User: The target is the BQ5605_C002g01028 protein from Microbotryum, possibly one domain of it: MELVSKPSRKVVLDKEELSRFVRGSRVKFVRGLGMGEVALVRSGEATWVEAREAVRKGLGGEVVARVG

The starting binder is this nanobody: QVQLQESGGGLVQAGGSLRLSCAASGTISGILLTGWYRQAPGKEREFVATIFRGGRTYYADSVKGRFTISRDNAKNTVYLQMNSLKPEDTAVYYCAVLKRDSYDPNTADYYWGQGTQVTVSS

Here is the predicted structure of the unmutated complex.
Amino acid sequence: MELVSKPSRKVVLDKEELSRFVRGSRVKFVRGLGMGEVALVRSGEATWVEAREAVRKGLGGEVVARVG
Amino acid sequence: QVQLQESGGGLVQAGGSLRLSCAASGTISGILLTGWYRQAPGKEREFVATIFRGGRTYYADSVKGRFTISRDNAKNTVYLQMNSLKPEDTAVYYCAVLKRDSYDPNTADYYWGQGTQVTVSS
Repeated sequence: MELVSKPSRKVVLDKEELSRFVRGSRVKFVRGLGMGEVALVRSGEATWVEAREAVRKGLGGEVVARVG
Repeated sequence: QVQLQESGGGLVQAGGSLRLSCAASGTISGILLTGWYRQAPGKEREFVATIFRGGRTYYADSVKGRFTISRDNAKNTVYLQMNSLKPEDTAVYYCAVLKRDSYDPNTADYYWGQGTQVTVSS
């Protein structure tokens, strides 16, 4: 389990960036999701969504943590 | 502050089953996900399974179909049911949570339990 966003540096991706991120591309200095990894995205106030689900819903957001 | 206590580890023969428990106490509001990790001697800690607050689950390929993660919200406990155990599953198993900060809802941090030993003999 690894935090992606830190208090001093939030990693906020729009839907296009998040799509590339979940496919494994480096985005905004963050390595993309690996095979078997999942990520937690905050796509609004109190809205927490798994990253691939966020992409399917056409959402971006803050990448909070990766698990894998 | 949240505290995690694992239990349920032990010695079991190959093909056997164990159920691990991860009981959360203290400030348990804001838990976003709970996961199980394991570390065998001389190896890096590896991901096993996770359950998101909404109930969605994910598993490492090496345990898929054999292990099941579940949650009992009334007991603030997450379980890992381990079936068809193999010697390669021998490790210290840790639970961890990602929890939103009580004072800054835009930050989160993770907390680890102390681990429970699982030993699978051939």

How does it sit on the target?

Reply: All structures and binding outcomes here are computed, with no experiment behind them. Numbering runs sequentially along each chain, not by an antibody scheme.

The nanobody covers a largely hydrophobic face of the target's strands. Its Leu32 rests on target Leu40 and Trp48, its Arg100 on Trp48, and its Phe47 and Thr50 on Val67. In CDR2, Phe52 and Tyr58 meet target Val38 and Glu50, while binder Arg56 forms salt bridges with target Glu50 and Glu53. Binder Leu33, Tyr37, Leu98 and Tyr110 surround target Met1, and CDR3 reaches the target loop carrying Pro7 and Lys10.

User: Should the binder's Y58K variant bind worse than the starting design?

Reply: Yes, it is predicted to bind worse, so the start remains the running best. Binder Tyr58 lies against target Val38 and hydrogen-bonds to Glu50. Lysine could in principle pair with that glutamate, but the variant has no reliable pose. A charged side chain may be a poor cover for Val38.

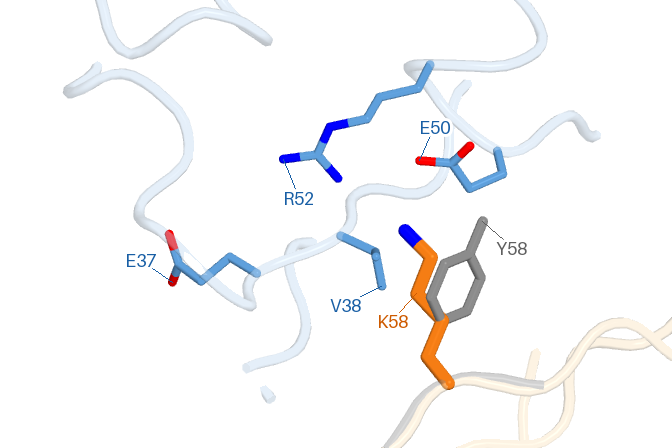
Y58K laid onto the earlier pose, with the old side chain gray, the new one orange, and target Glu37, Val38, Glu50 and Arg52 blue. Here and below, any dashes link polar atoms that lie close in one sampled model; the discussion ignores those that don't recur across predictions.

User: Does T107G leave the target bound more firmly than the running best does?

Reply: No, less firmly in the prediction, so it is dropped. Thr107 in CDR3 leans on target Pro7, and with glycine the binder cannot be placed confidently. Losing the side chain may both remove that contact and loosen the loop.

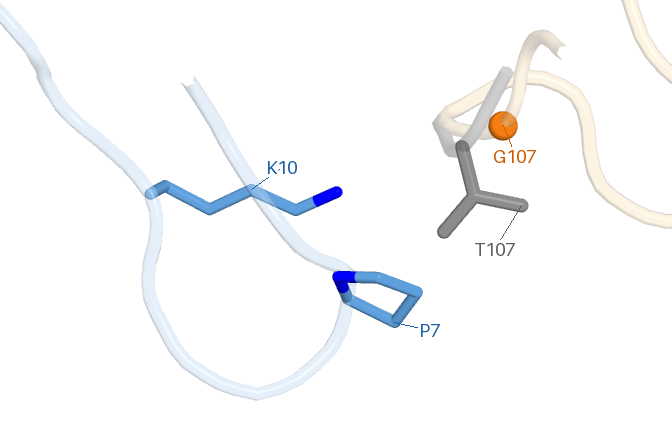
T107G beside target Pro7 and Lys10.

User: Should I expect D109L to leave binding intact, or change it?

Reply: Predicted binding stays about the same, and the running best stands. Asp109 in CDR3 only grazes target Leu3, and leucine finds no lasting partner, so this position seems to contribute little. The hydrogen bond from binder Tyr58 to target Glu50 disappears at no evident cost.

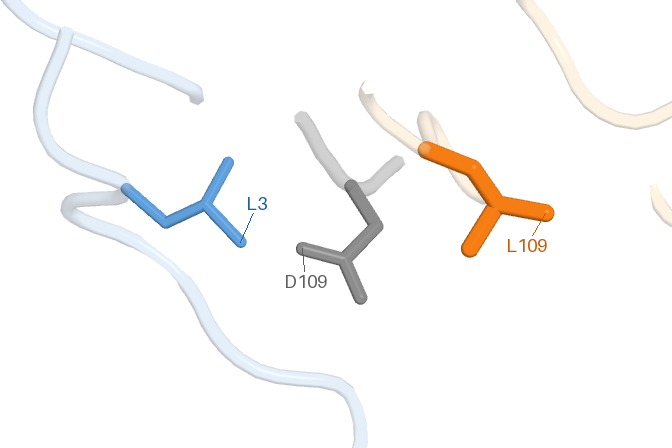
D109L near target Leu3.

User: Should A108L bind worse than the running best?

Reply: No, it is expected to bind about equally, and it is not kept. Binder Ala108 brushes target Leu3 and Val64, whereas leucine settles against Trp48 and Val64. The binder's Tyr58 hydrogen bond is again lost, and the added hydrophobic contact brings no net gain.

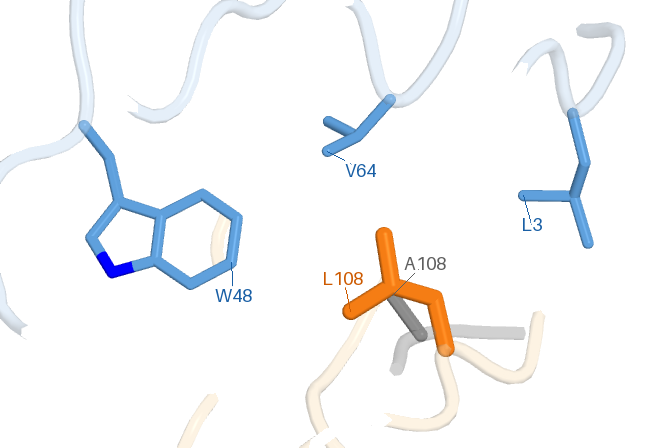
A108L with target Leu3, Trp48 and Val64.

User: Do R100I and Y110V together hold the target more firmly?

Reply: Yes, far more firmly by prediction, and this variant becomes the running best. Both CDR3 positions keep their partners: Ile100 lies on target Trp48, and Val110 on target Met1 and Leu3. The gain comes despite losing the binder's Tyr58 hydrogen bond. Compact, nonpolar side chains may suit these hydrophobic patches better than a flexible, charged arginine and a bulky tyrosine, but neither mutation can be credited separately.

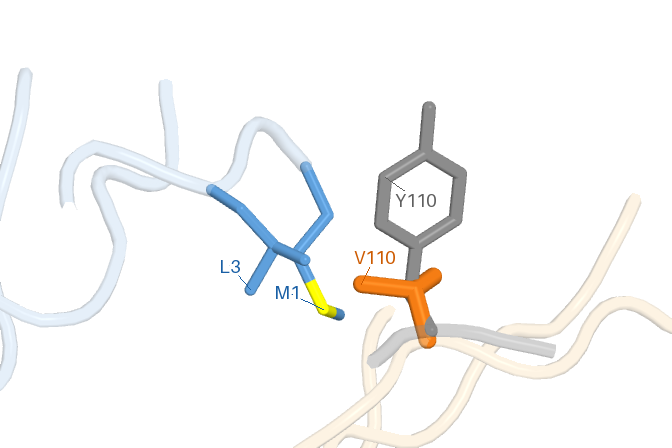
Y110V against target Met1 and Leu3.

User: Does adding P105Q leave binding intact, or change it?

Reply: It leaves modelled binding intact and is not carried forward. Binder Pro105 skims target Trp48, and glutamine only skims Ala46 and Trp48, which suggests a tolerant spot on the rim.

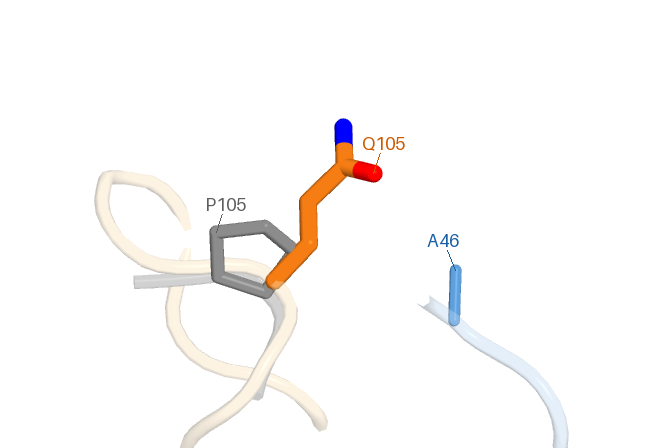
P105Q near target Ala46.

User: Would Y58V bind worse than the running best?

Reply: No, the prediction is about level, so tyrosine stays. Valine keeps the contact with target Val38 and gives up Glu50, while binder Arg56 is no longer close to the like-charged target Arg56. Set beside the lysine result, this suggests that nonpolar cover for Val38 matters more than the aromatic ring.

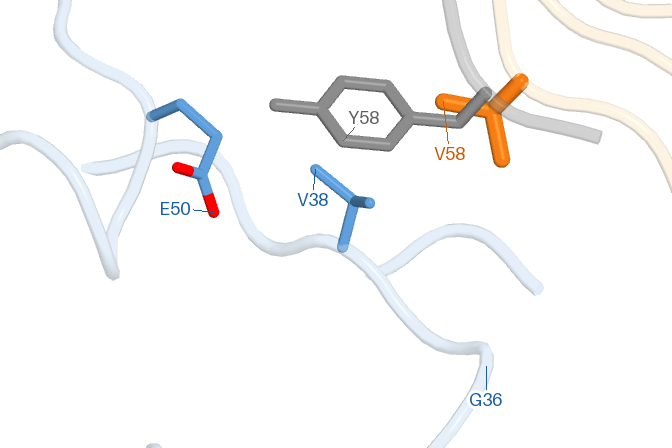
Y58V with target Gly36, Val38 and Glu50.

User: Is the target bound more firmly with L33W?

Reply: No, less firmly as computed, and leucine is retained. In the running best, Leu33 of CDR1 touches target Met1 and Val67. Tryptophan adds target Val38, Ala39, Leu40, Ala65 and Arg66, and binder Tyr103 and Pro105 also gain contacts. However, binder Phe52 leaves target Val38, and binder Asn106 loses its packing and hydrogen bond with target Arg42. The large ring may make room for itself by disturbing the fit elsewhere.

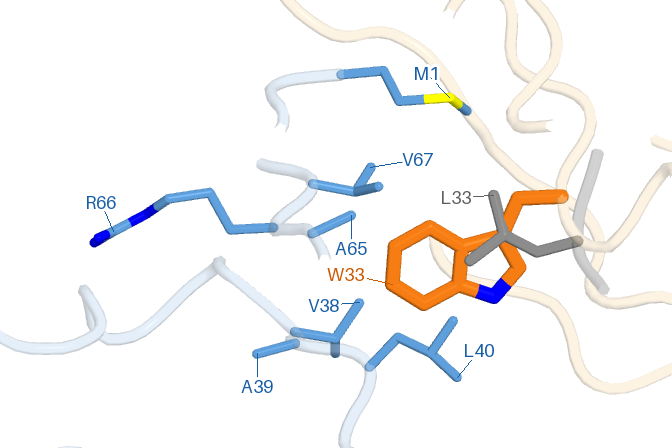
L33W among target Met1, Val38, Ala39, Leu40, Ala65, Arg66 and Val67.

User: Should I expect L32F with I100V to preserve binding, or change it?

Reply: They change predicted binding for the worse, so neither is kept. Binder Phe32 still meets target Leu40 and Trp48, and binder Val100 still meets Trp48, but binder Phe52 loses target Leu40. Phenylalanine might crowd this shared patch, or valine might cover it less fully. The paired mutations leave that open.

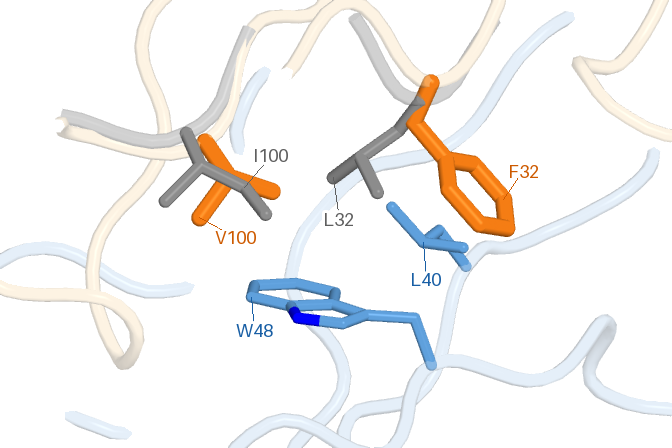
L32F and I100V beside target Leu40 and Trp48.

User: Should L98H bind worse than the running best?

Reply: Yes, weaker binding is predicted, and it is set aside. In the running best, Leu98 of CDR3 sits against target Ala65. Histidine meets target Met1 and Leu40 instead, while binder Phe52 loses Leu40 and binder Val110 loses target Leu3. Binder Pro105 gains contact with target Ala46 and a backbone hydrogen bond to Trp48, but these probably cannot offset a polar ring in hydrophobic surroundings.

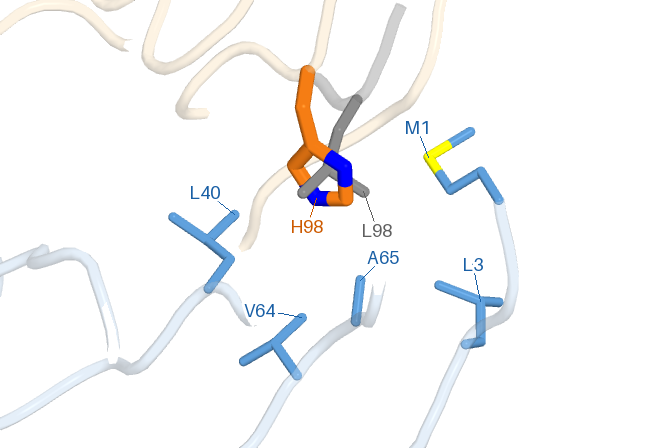
L98H with target Met1, Leu3, Leu40, Val64 and Ala65.

User: Does F52Y give a firmer hold on the target?

Reply: No, the predicted hold is far weaker, so phenylalanine stays. Binder Phe52 rests on target Val38 and Leu40, and the tyrosine variant yields no dependable pose. Tyrosine adds only a hydroxyl, so a plausible reading is that this site lacks the room or the hydrogen-bond partner for one.

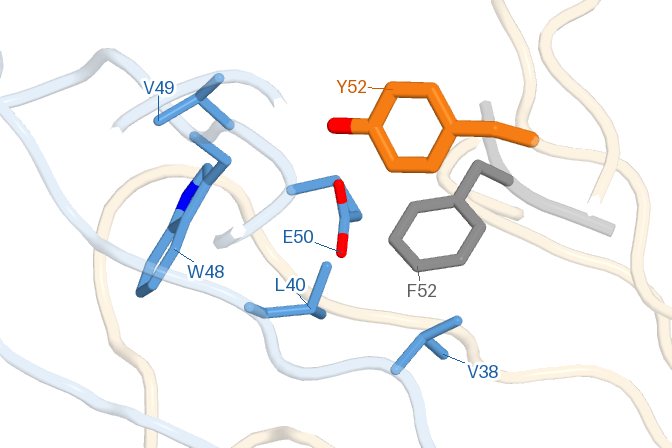
F52Y with target Val38, Leu40, Trp48, Val49 and Glu50.

User: Would A108G leave binding as it is, or alter it?

Reply: Computed binding is much the same, and the running best is unchanged. Binder Ala108 has only glancing contact with target Leu3, Trp48 and Val64, and glycine just grazes Leu3. Since leucine is also neutral, side-chain size seems to matter little here.

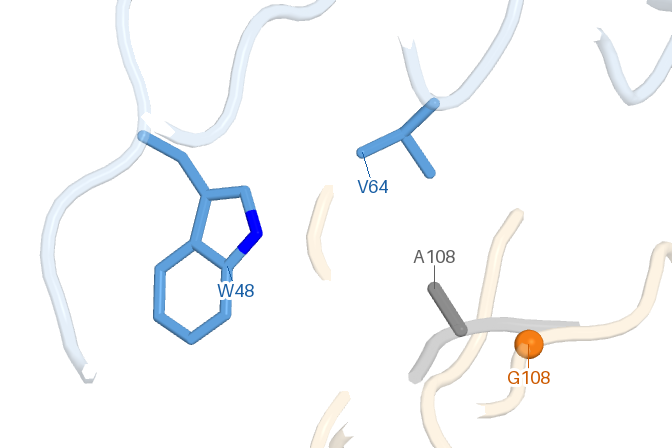
A108G near target Trp48 and Val64.

User: Should the G54N variant bind worse than the running best?

Reply: No, it is predicted to bind better and becomes the running best. Gly54 in CDR2 has no persistent contact with the target, and asparagine only just reaches Glu53 on a target helix. So light a touch does not really explain the gain.

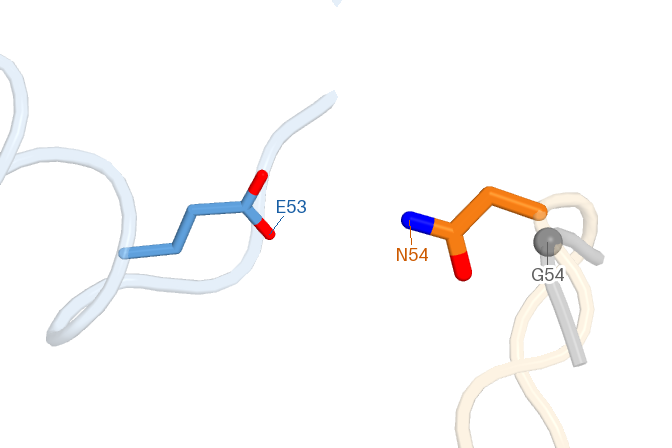
G54N near target Glu53.

User: Does Y58L leave the target more firmly bound?

Reply: No, about as firmly in the model, so it is not adopted. Leucine keeps target Val38 and trades Glu50 for Val67. Binder Phe52 loses target Leu40 and Glu50, binder Pro105 and Ala108 pick up target Ala46 and Trp48 respectively, and the two chains' Arg56 residues separate. As with valine, a nonpolar side chain appears sufficient.

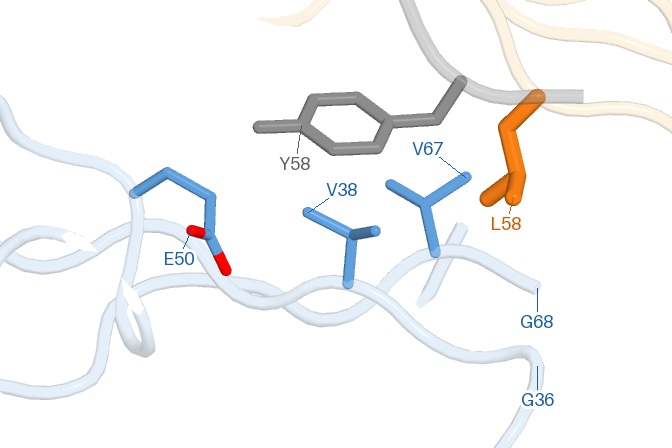
Y58L with target Gly36, Val38, Glu50, Val67 and Gly68.

User: Should I expect T107D to leave binding intact, or change it?

Reply: Expect a change for the better in predicted binding, which makes this the running best. Just before the mutation, binder Thr107 only brushes target Pro7 and Lys10. Aspartate fits against Pro7 and forms a salt bridge with Lys10. Together with the glycine result, this suggests that the position benefits from a side chain that engages this loop, especially one of complementary charge.

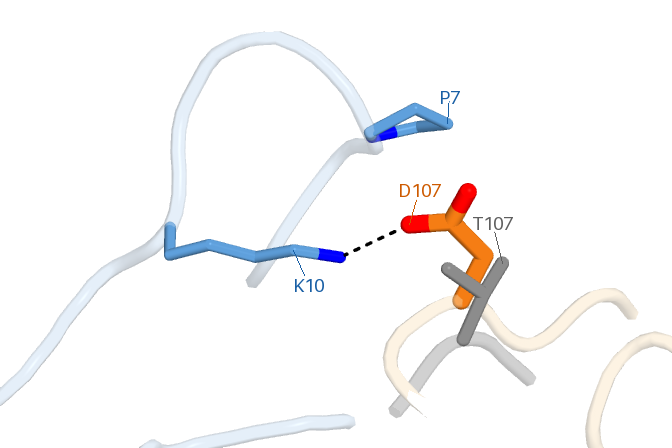
T107D beside target Pro7 and Lys10.

User: Should Y58L combined with N106G bind worse than the running best?

Reply: Yes, the pair is predicted to bind worse and is dropped. Binder Leu58 keeps target Val38 but not Glu50, binder Phe52 also loses Glu50, and the two Arg56 residues move apart. Binder Gly106 retains the backbone hydrogen bond to target Lys10. Because Y58L alone is neutral in an earlier design, suspicion falls on glycine loosening CDR3, though a combined effect is possible.

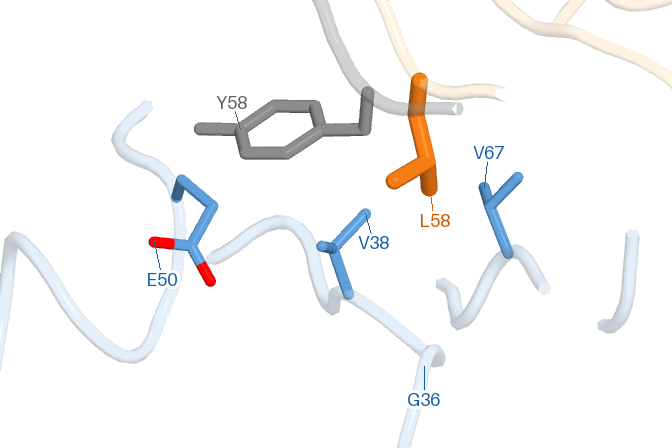
Y58L with target Gly36, Val38, Glu50 and Val67.

User: Which design is best overall, and what does this target want from a binder?

Reply: The best design carries R100I, Y110V, G54N and T107D: QVQLQESGGGLVQAGGSLRLSCAASGTISGILLTGWYRQAPGKEREFVATIFRNGRTYYADSVKGRFTISRDNAKNTVYLQMNSLKPEDTAVYYCAVLKIDSYDPNDADVYWGQGTQVTVSS

It is predicted to bind far better than the start, with moderate confidence in the modelled interface.

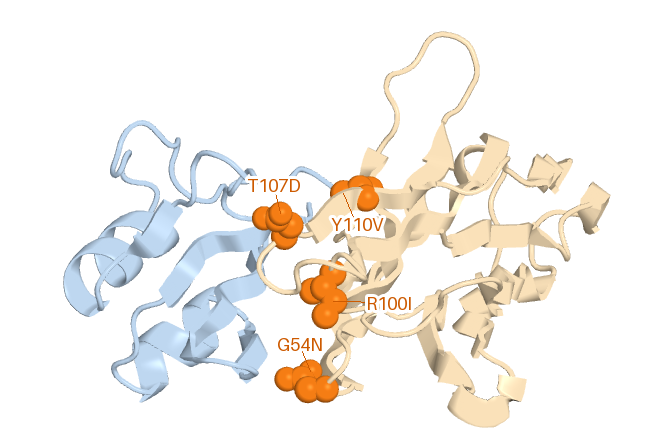
The whole final complex, with the target pale blue, the binder pale orange and the side chains changed from the start as orange spheres.

The predictions favor a closely fitted hydrophobic center. Binder Leu32, Leu33, Phe52 and Leu98 cover the target strands around Val38, Leu40, Trp48, Ala65 and Val67, supported by framework Tyr37, Phe47 and Thr50. Binder Ile100 and Val110 are favored as a pair, over target Trp48 and over target Met1 and Leu3.

At the edges, they favor polar side chains: binder Asp107 opposite target Lys10, and binder Asn54 near target Glu53, which also pairs with binder Arg56. Binder position 58 accepts tyrosine, valine or leucine against target Val38, while 105, 108 and 109 tolerate the substitutions tried.

In the binder, the predictions argue against tryptophan at 33, histidine at 98, lysine at 58, Phe32 combined with Val100, and glycine at 107 and possibly 106. Above all, they disfavor adding a hydroxyl to Phe52.